The binder, an antibody Fv, covered a largely helical surface of a reverse transcriptase zinc-binding domain-containing protein from Triticum urartu, where hydrophobic side chains lay among polar and basic ones. All structures and binding effects described here were computed, not measured.

Target sequence: RHWRSPLEDNTCPLCHAQAREDIDHLFFTCQFSSRVWNYLQIQWLACLSPSECLIAASKSFGQPFFKEVVYLATWNVWLLRNGRIFRNERPTFATWRRNFIHDITLLSHRFKP

Starting design: VH: EVQLVESGGGLIQPGGSLRLSCAASGLSIELSFMSWVRQAPGKGLEWVSVIFLGGGTNYADSVKGRFTISRDNSKNTLYLQMNSLRAEDTAVYYCARNIFEFPSWGQGTLVTVSS VL: DIQMTQSPSSLSASVGDRVTITCQASQDVDIFLNWYQQKPGKAPKLLIYDADNLHTGVPSRFSGSGSGTDFTFTISSLQPEDIATYYCQQDDDHLYTFGQGTRLEIK

Modelled complex:
């Protein structure tokens, strides 16, 4: 989970806010990632510990596959972050959505014959 | 490989109720965004309702409060409960997967609302 | 709800012609605009997604462009099998609306 951005220190590669790029910002508080969670209708309670936050969001989600959905969502955020940093690709929500839907679609075929 | 099969259509009087079913095979509906889309005879397509991965729902204004989308994950089946039916609800109803890579539509089921 | 307006409502063209259909959204929908083909008695078939991406297996004579509120669908060289009604559809988050359709006839 350790990284060094080739961009300026303290600049988020996805939202360009003056916030430090760290795991919590990149995946949970960044404007880009907030749009991802709004799309999935997953809310993170800011005043809870990380484990309590996951438990609360899982209960609010109230459907199977919460862990898989969160994993695929964050995995695709990470891939866009890497594309921005290492290949100077423009990170867009449209690209994230396309990639996430591709991944969730593959998963959906594996659970039904 | 992916199949969506609608059923439950028929003739109903105004004010009546029907429940449409969409049996899915080749995919898991709980890992899909699923919609109902309708088409009145000789008219265009009209989106009706969607159910999201997390179970949230949304509805077109024309059906809000009268129609309910739901799913039974154990049966891999999507439902549309239609109450207080009106003549303007007469249409072929399709279930469809709201995705960009594997757009899947059923063949449709006809609902006719007539006195 | 977002309104999607297609132009023209119908058109006739000859085999080999370039056909253009436009779609206008009542508000900004980014690139989240899809194009469908529907033949009589059949369910719709996805042709173009996210404004300009050709769906797998769709012939290269079909294309799309645009962003925001103004979108264009093009058939570069019309074929007899392209007789159908064409629909645009926005799928911006939580909103899904279709245009009224464009009926395409040969001749």
């Amino acid at each position: 989970r350790h990284w060094r951005s080739p961009l300026e220190d303290n600049t988020c590669p996805l939202c360009h806010a003056q916030a430090r790029e760290d795991i919590d910002h990149l995946f949970f508080t960044c404007q880009f990632s907030s749009r991802v969670w709004n799309y999935l209708q997953i809310q993170w309670l800011a005043c809870l510990s990380p484990s309590e936050c996951l438990i609360a969001a899982s209960k609010s989600f109230g459907q199977p596959f919460f862990k898989e959905v969160v994993y695929l969502a964050t995995w695709n955020v990470w891939l866009l972050r890497n594309g921005r940093i290492f290949r100077n690709e423009r990170p867009t929500f449209a690209t994230w959505r396309r990639n996430f839907i591709h991944d969730i679609t593959l998963l959906s075929h594996r659970f039904k014959p | 490989e992916v199949q969506l099969v609608e059923s439950g259509g028929g003739l109903i009087q105004p004010g009546g109720s029907l429940r449409l079913s969409c049996a899915a095979s080749g995919l898991s509906i709980e890992l899909s965004f699923m919609s109902w889309v309708r088409q009145a005879p000789g008219k265009g397509l009209e989106w009706v309702s969607v159910i999201f991965l997390g179970g949230g729902t949304n509805y077109a204004d024309s059906v809000k409060g009268r129609f309910t989308i739901s799913r039974d994950n154990s049966k891999n089946t999507l439902y549309l409960q239609m109450n207080s039916l009106r003549a303007e609800d007469t249409a072929v109803y399709y279930c469809a997967r709201n995705i960009f890579e594997f757009p899947s539509w059923g063949q449709g089921t006809l609902v006719t609302v007539s006195s | 709800d977002i309104q999607m307006t297609q132009s023209p409502s119908s058109l006739s063209a000859s085999v080999g012609d370039r056909v253009t259909i436009t779609c206008q959204a009542s508000q900004d929908v980014d690139i989240f605009l899809n194009w469908y083909q529907q033949k009589p008695g059949k369910a719709p078939k996805l042709l173009i997604y996210d404004a300009d991406n050709l769906h797998t297996g769709v012939p290269s004579r079909f294309s799309g462009s645009g962003s925001g509120t103004d979108f264009t669908f093009t058939i570069s060289s019309l074929q007899p099998e392209d007789i159908a009604t064409y629909y645009c559809q926005q799928d911006d988050d939580h909103l899904y609306t279709f245009g009224q359709g464009t009926r395409l006839e040969i001749k």

Residues were numbered sequentially along each chain, with binder residues marked VH or VL.

## Variant 1

Combining L to F at VH position 27, L to Y at VH position 31 and Y to L at VL position 49 was predicted to weaken binding. VH L31 had nestled among target F65, I104, L107, S108 and F111, and VL Y49 had rested against target R98. Tyrosine may have crowded the first site, but no reliable complex emerged to confirm this.

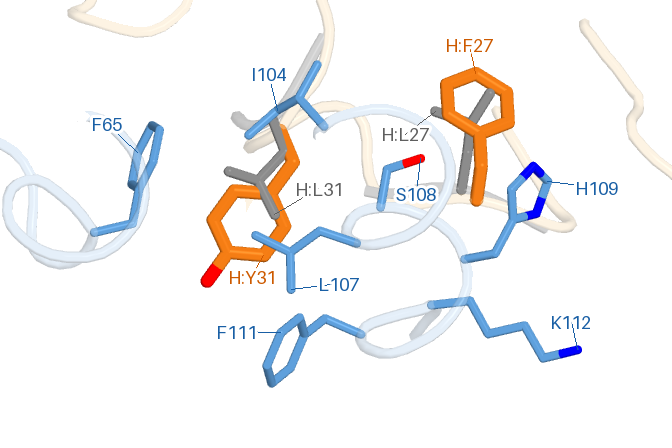
VH L31Y and L27F are shown near target F65, I104 and H109, with old side chains gray, new ones orange and target residues blue. Dashes in these pictures mark polar contacts in a single prediction; the text follows the consensus of the predictions, so the two can differ.

## Variant 2

The binder with L to S at VH position 31 was a far weaker predicted hit than the starting design. It could not be placed with confidence, probably because a small polar serine could not replace leucine against the hydrophobic patch around target F65.

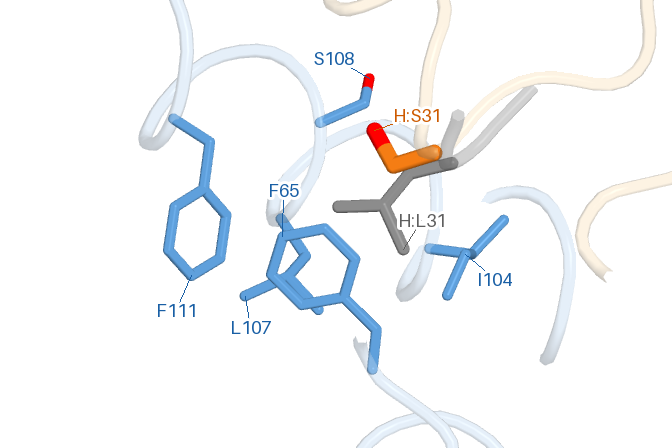
VH L31S is overlaid on the earlier pose beside target F65, I104 and L107.

## Variant 3

Relative to the starting design, E to S at VH position 30, L to S at VH position 31 and H to N at VL position 94 weakened the modelled association. VH E30 had leaned on target F65, while VL H94 had only grazed target Y39. The binding mode was again uncertain, plausibly through loss of the same leucine.

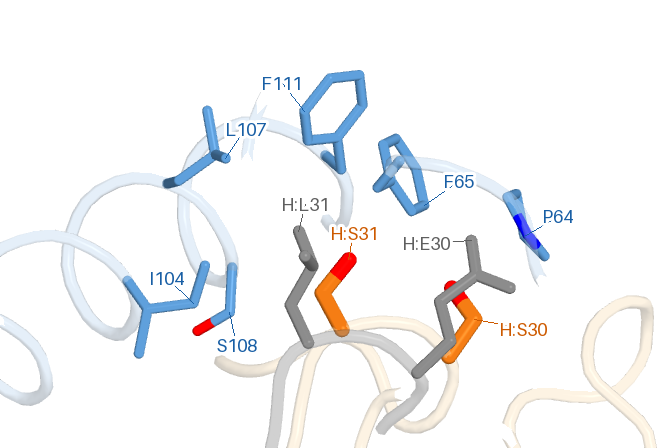
VH L31S and E30S are overlaid on the earlier pose beside target P64, F65 and L107.

## Variant 4

Given G to Q at VH position 56 and I to V at VH position 99, the binder was expected to bind better. Glutamine lay against target Q41, which glycine had scarcely reached, and valine preserved the contact with target I101. Both were carried forward, their separate contributions unknown.

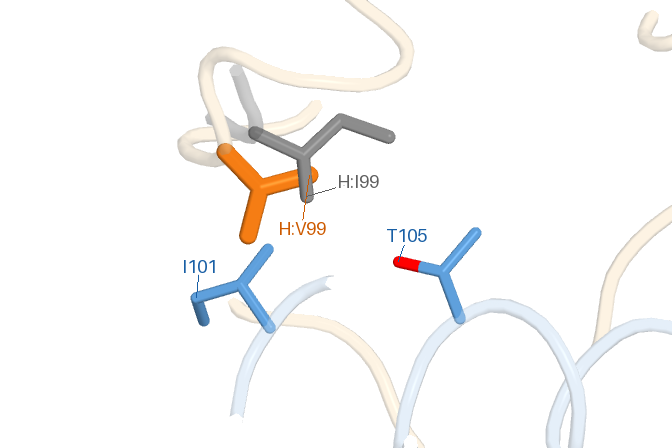
VH I99V is shown with target I101 and T105.

## Variant 5

For F to L at VH position 100 and E to Q at VH position 101, predicted binding held about level. Leucine still met target R97 and I101 but lost R98. Glutamine exchanged a hydrogen bond to target H102 for one to the backbone of target R98. These changes may have balanced out, and neither was kept.

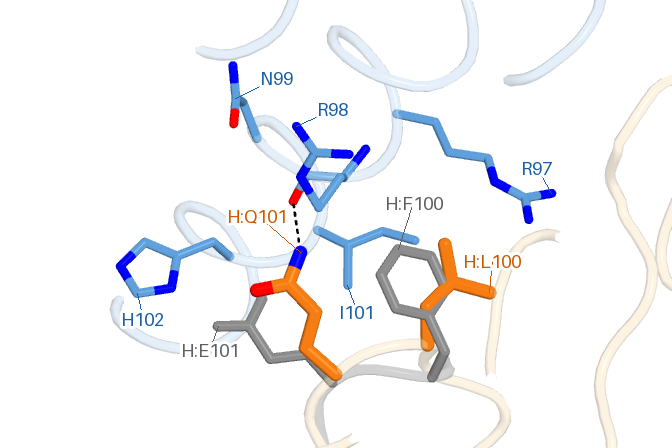
VH F100L and E101Q are shown with target R97, R98, I101 and H102.

## Variant 6

Together, L to Q at VH position 27, F to L at VH position 102 and D to W at VL position 30 were predicted to weaken binding greatly. VH F102 had contacted target T105, and VL D30 had formed a salt bridge with target R35, which tryptophan could not reproduce. Without a dependable pose, the cause remained unresolved.

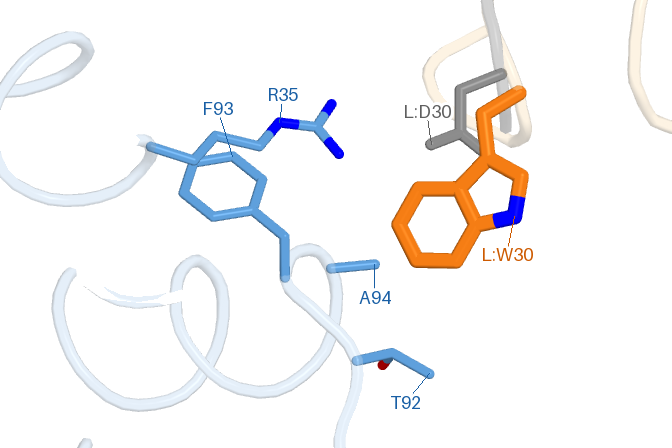
VL D30W is overlaid on the earlier pose beside target R35 and F93.

## Variant 7

The binder with V to D at VH position 99 was a stronger predicted hit than the best design so far, and replaced it. Whereas valine had touched target I101, aspartate hydrogen-bonded to target T105, suggesting that the threonine hydroxyl offered a useful polar partner.

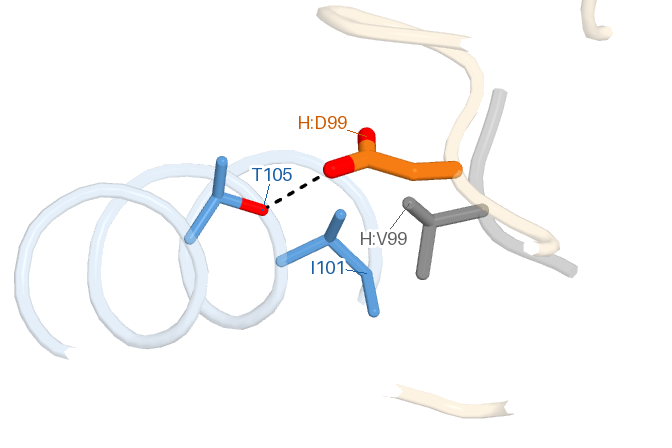
VH V99D is shown with target I101 and T105.

## Variant 8

Relative to the best design so far, three VH substitutions, G to S at position 54, F to D at position 100 and F to S at position 102, strengthened the modelled association. VH S54 hydrogen-bonded to target Q41 and touched target F61. VH D100 traded packing against target R98 and I101 for a salt bridge with target R97, while VH S102 made no lasting contact. The new polar interactions apparently outweighed the lost aromatic packing, and all three substitutions were retained.

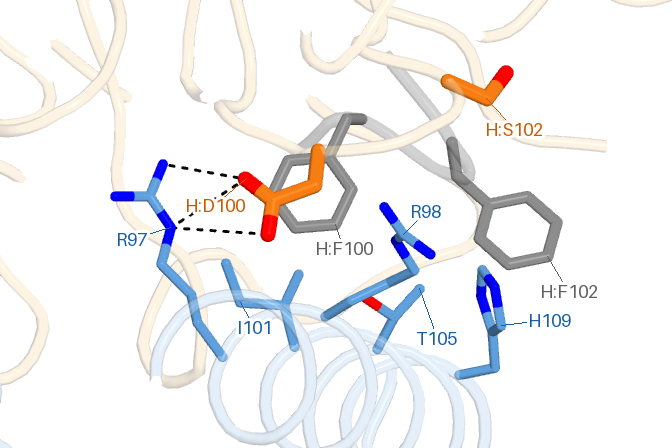
VH F100D and F102S are shown with target R97, R98, I101 and T105.

## Variant 9

Given S to G at VH position 54, S to Y at VH position 102 and I to V at VL position 31, the binder was expected to bind worse. Glycine surrendered serine's hydrogen bond to target Q41, and the shorter valine drew away from target A94. Tyrosine found no stable partner that might have compensated.

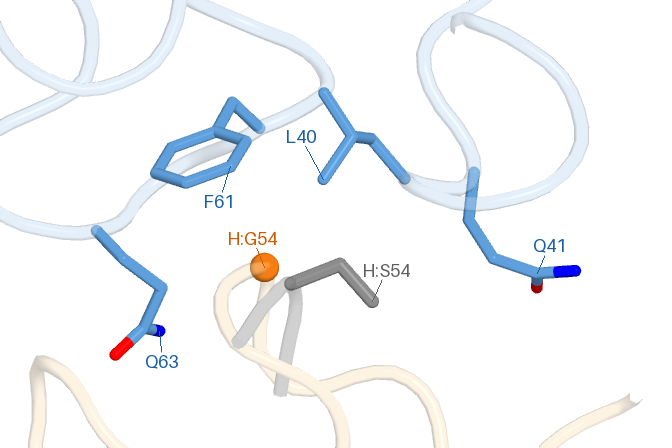
VH S54G is shown with target Q41, F61 and Q63.

## Variant 10

For three VH substitutions, G to R at position 26, L to N at position 27 and L to M at position 31, predicted binding worsened. Methionine still covered the hydrophobic patch, and asparagine gained a hydrogen bond to target S108. However, VH position 26 lost its backbone hydrogen bond to target H109, perhaps because that geometry required glycine's flexibility.

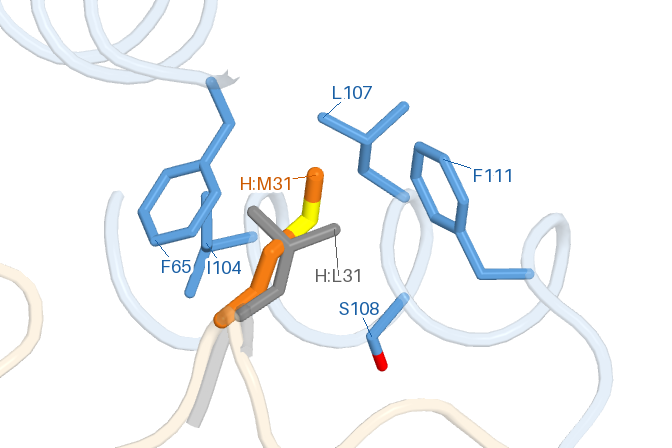
VH L31M is shown with target F65, I104, L107 and F111.

## Variant 11

Combining E to L at VH position 30, D to E at VL position 30 and D to N at VL position 92 was predicted to strengthen binding. Leucine reached target P64 as well as F65, plausibly suiting these nonpolar rings better than glutamate had. VL E30 maintained the salt bridge to target R35, whereas VL N92 lost a backbone hydrogen bond to target R97. The three were carried forward together.

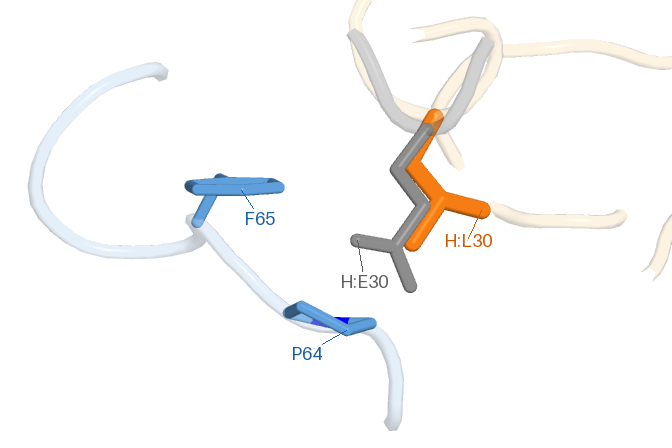
VH E30L is shown with target P64 and F65.

## Variant 12

The binder with D to N at VH position 99 and N to Q at VL position 53 was a predicted hit comparable to the best design so far. VH D99 by then rested against target I101; asparagine kept that contact and hydrogen-bonded to target T105. Glutamine reached target R98. Losses elsewhere may have offset these gains, and neither substitution was adopted.

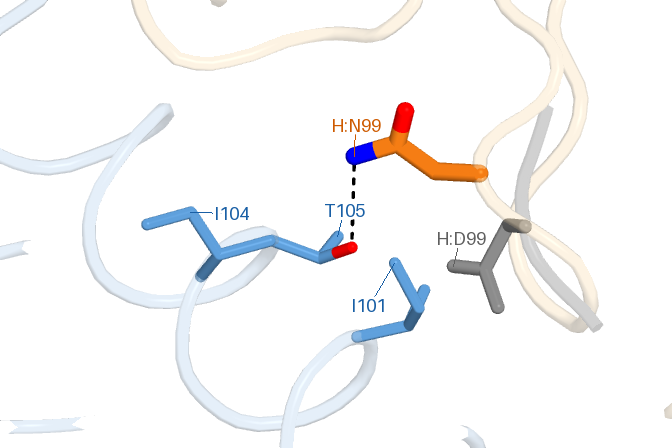
VH D99N is shown with target I101, I104 and T105.

## Variant 13

Relative to the best design so far, E to R at VL position 30 sharply weakened the modelled association. The salt bridge with target R35 gave way to two neighbouring positive charges. Because this substitution stood alone, lost attraction and added repulsion were the likely explanation.

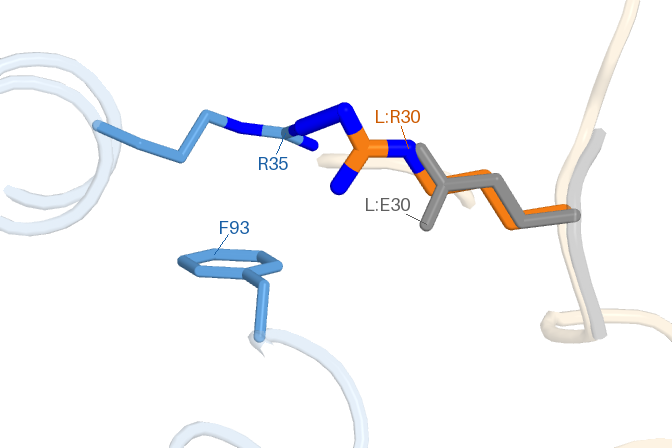
VL E30R is shown with target R35 and F93.

## Variant 14

Given F to L at VH position 33, F to D at VL position 32 and D to S at VL position 91, the binder was expected to bind far worse. VH F33 had met target Y39, VL F32 had covered target F93, A94 and R97, and VL D91 had paired with that arginine. No trustworthy pose remained, possibly because two rings and a salt bridge were removed at once.

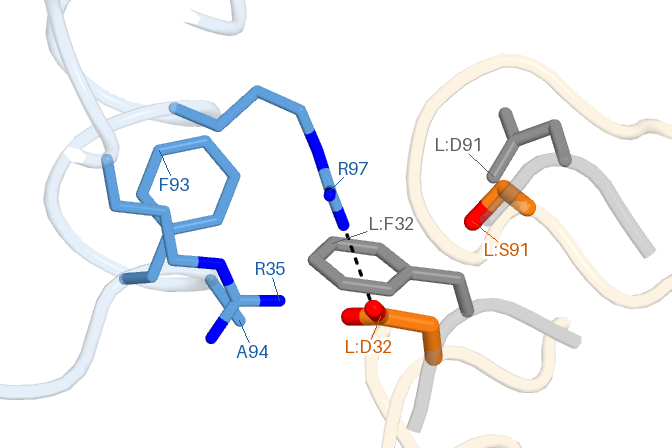
VL F32D and D91S are shown with target F93, A94 and R97.

## Variant 15

For L to V at VH position 53 and E to W at VH position 101, predicted binding worsened greatly. Valine no longer reached target F100, and tryptophan lay against target H102, T105 and L106 instead of R98. Other contacts also disappeared, so the shorter side chain, the bulkier one or both may have disturbed the fit.

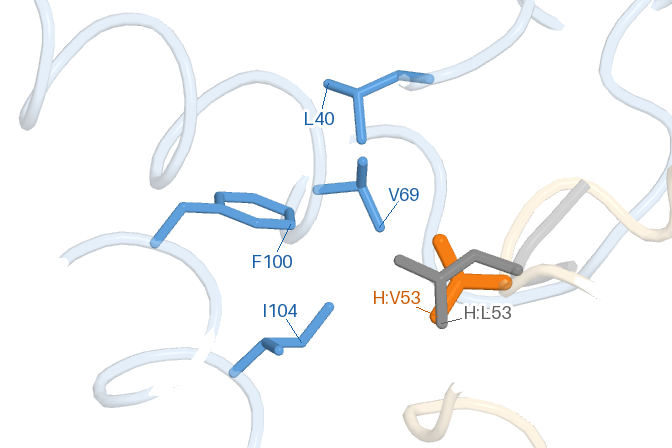
VH L53V is shown with target V69, F100 and I104.

## Variant 16

Pairing S to Y at VH position 54 with F to Y at VL position 32 was predicted to weaken binding severely. VH Y54 contacted target L40, Q41 and F61, and both tyrosines hydrogen-bonded to the target backbone. VL Y32 lost target F93 and some packing elsewhere lapsed, but the contacts did not readily explain so large a decline.

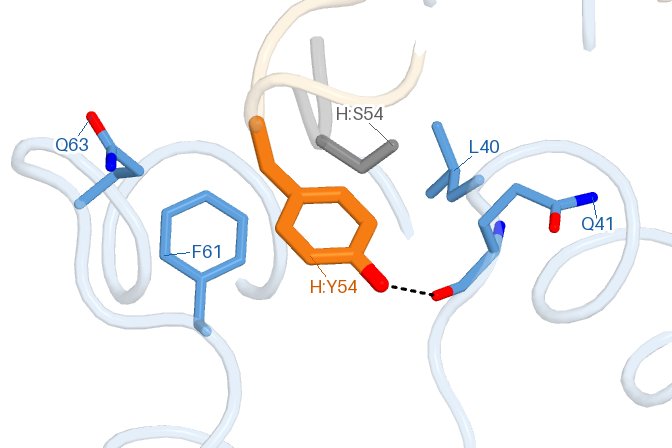
VH S54Y is shown with target L40, Q41 and F61.

## The resulting design

Variant 11 was the best design overall, with a confidently modelled interface and far better predicted binding than the start. It carried L30, S54, Q56, D99, D100 and S102 in VH, and E30 and N92 in VL.

Final design: VH: EVQLVESGGGLIQPGGSLRLSCAASGLSILLSFMSWVRQAPGKGLEWVSVIFLSGQTNYADSVKGRFTISRDNSKNTLYLQMNSLRAEDTAVYYCARNDDESPSWGQGTLVTVSS VL: DIQMTQSPSSLSASVGDRVTITCQASQDVEIFLNWYQQKPGKAPKLLIYDADNLHTGVPSRFSGSGSGTDFTFTISSLQPEDIATYYCQQDNDHLYTFGQGTRLEIK

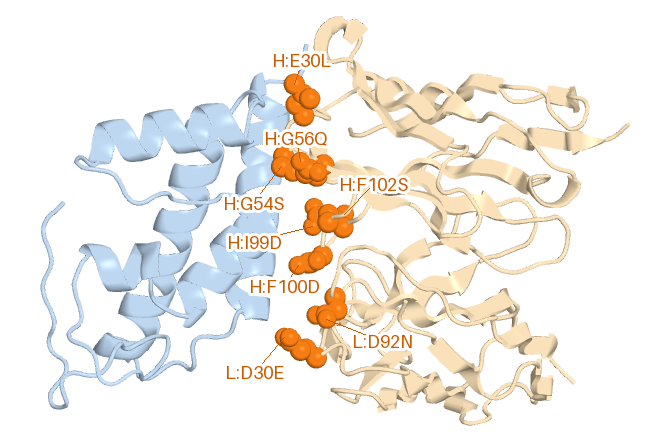
The final complex is shown with the target pale blue, the binder pale orange and side chains that differ from the start as orange spheres.

The predictions most directly favored leucine over serine at VH position 31, against the patch around target F65; an acid over arginine at VL position 30, opposite target R35; and aspartate over valine at VH position 99, near target I101 and T105, where asparagine also appeared acceptable.

Less directly, they favored leucines at VH positions 30 and 53 for nonpolar packing, VH S54 and Q56 beside target Q41, VH G26 against target H109, and phenylalanines at VH position 33 and VL position 32. Target R97 and R98 were matched by the acids VH D100, VL D50 and VL D91. The predictions argued against shortening the side chains at VH positions 31 and 53, placing positive charge beside target R35 and, more tentatively, introducing large aromatic residues at VH positions 54 and 101.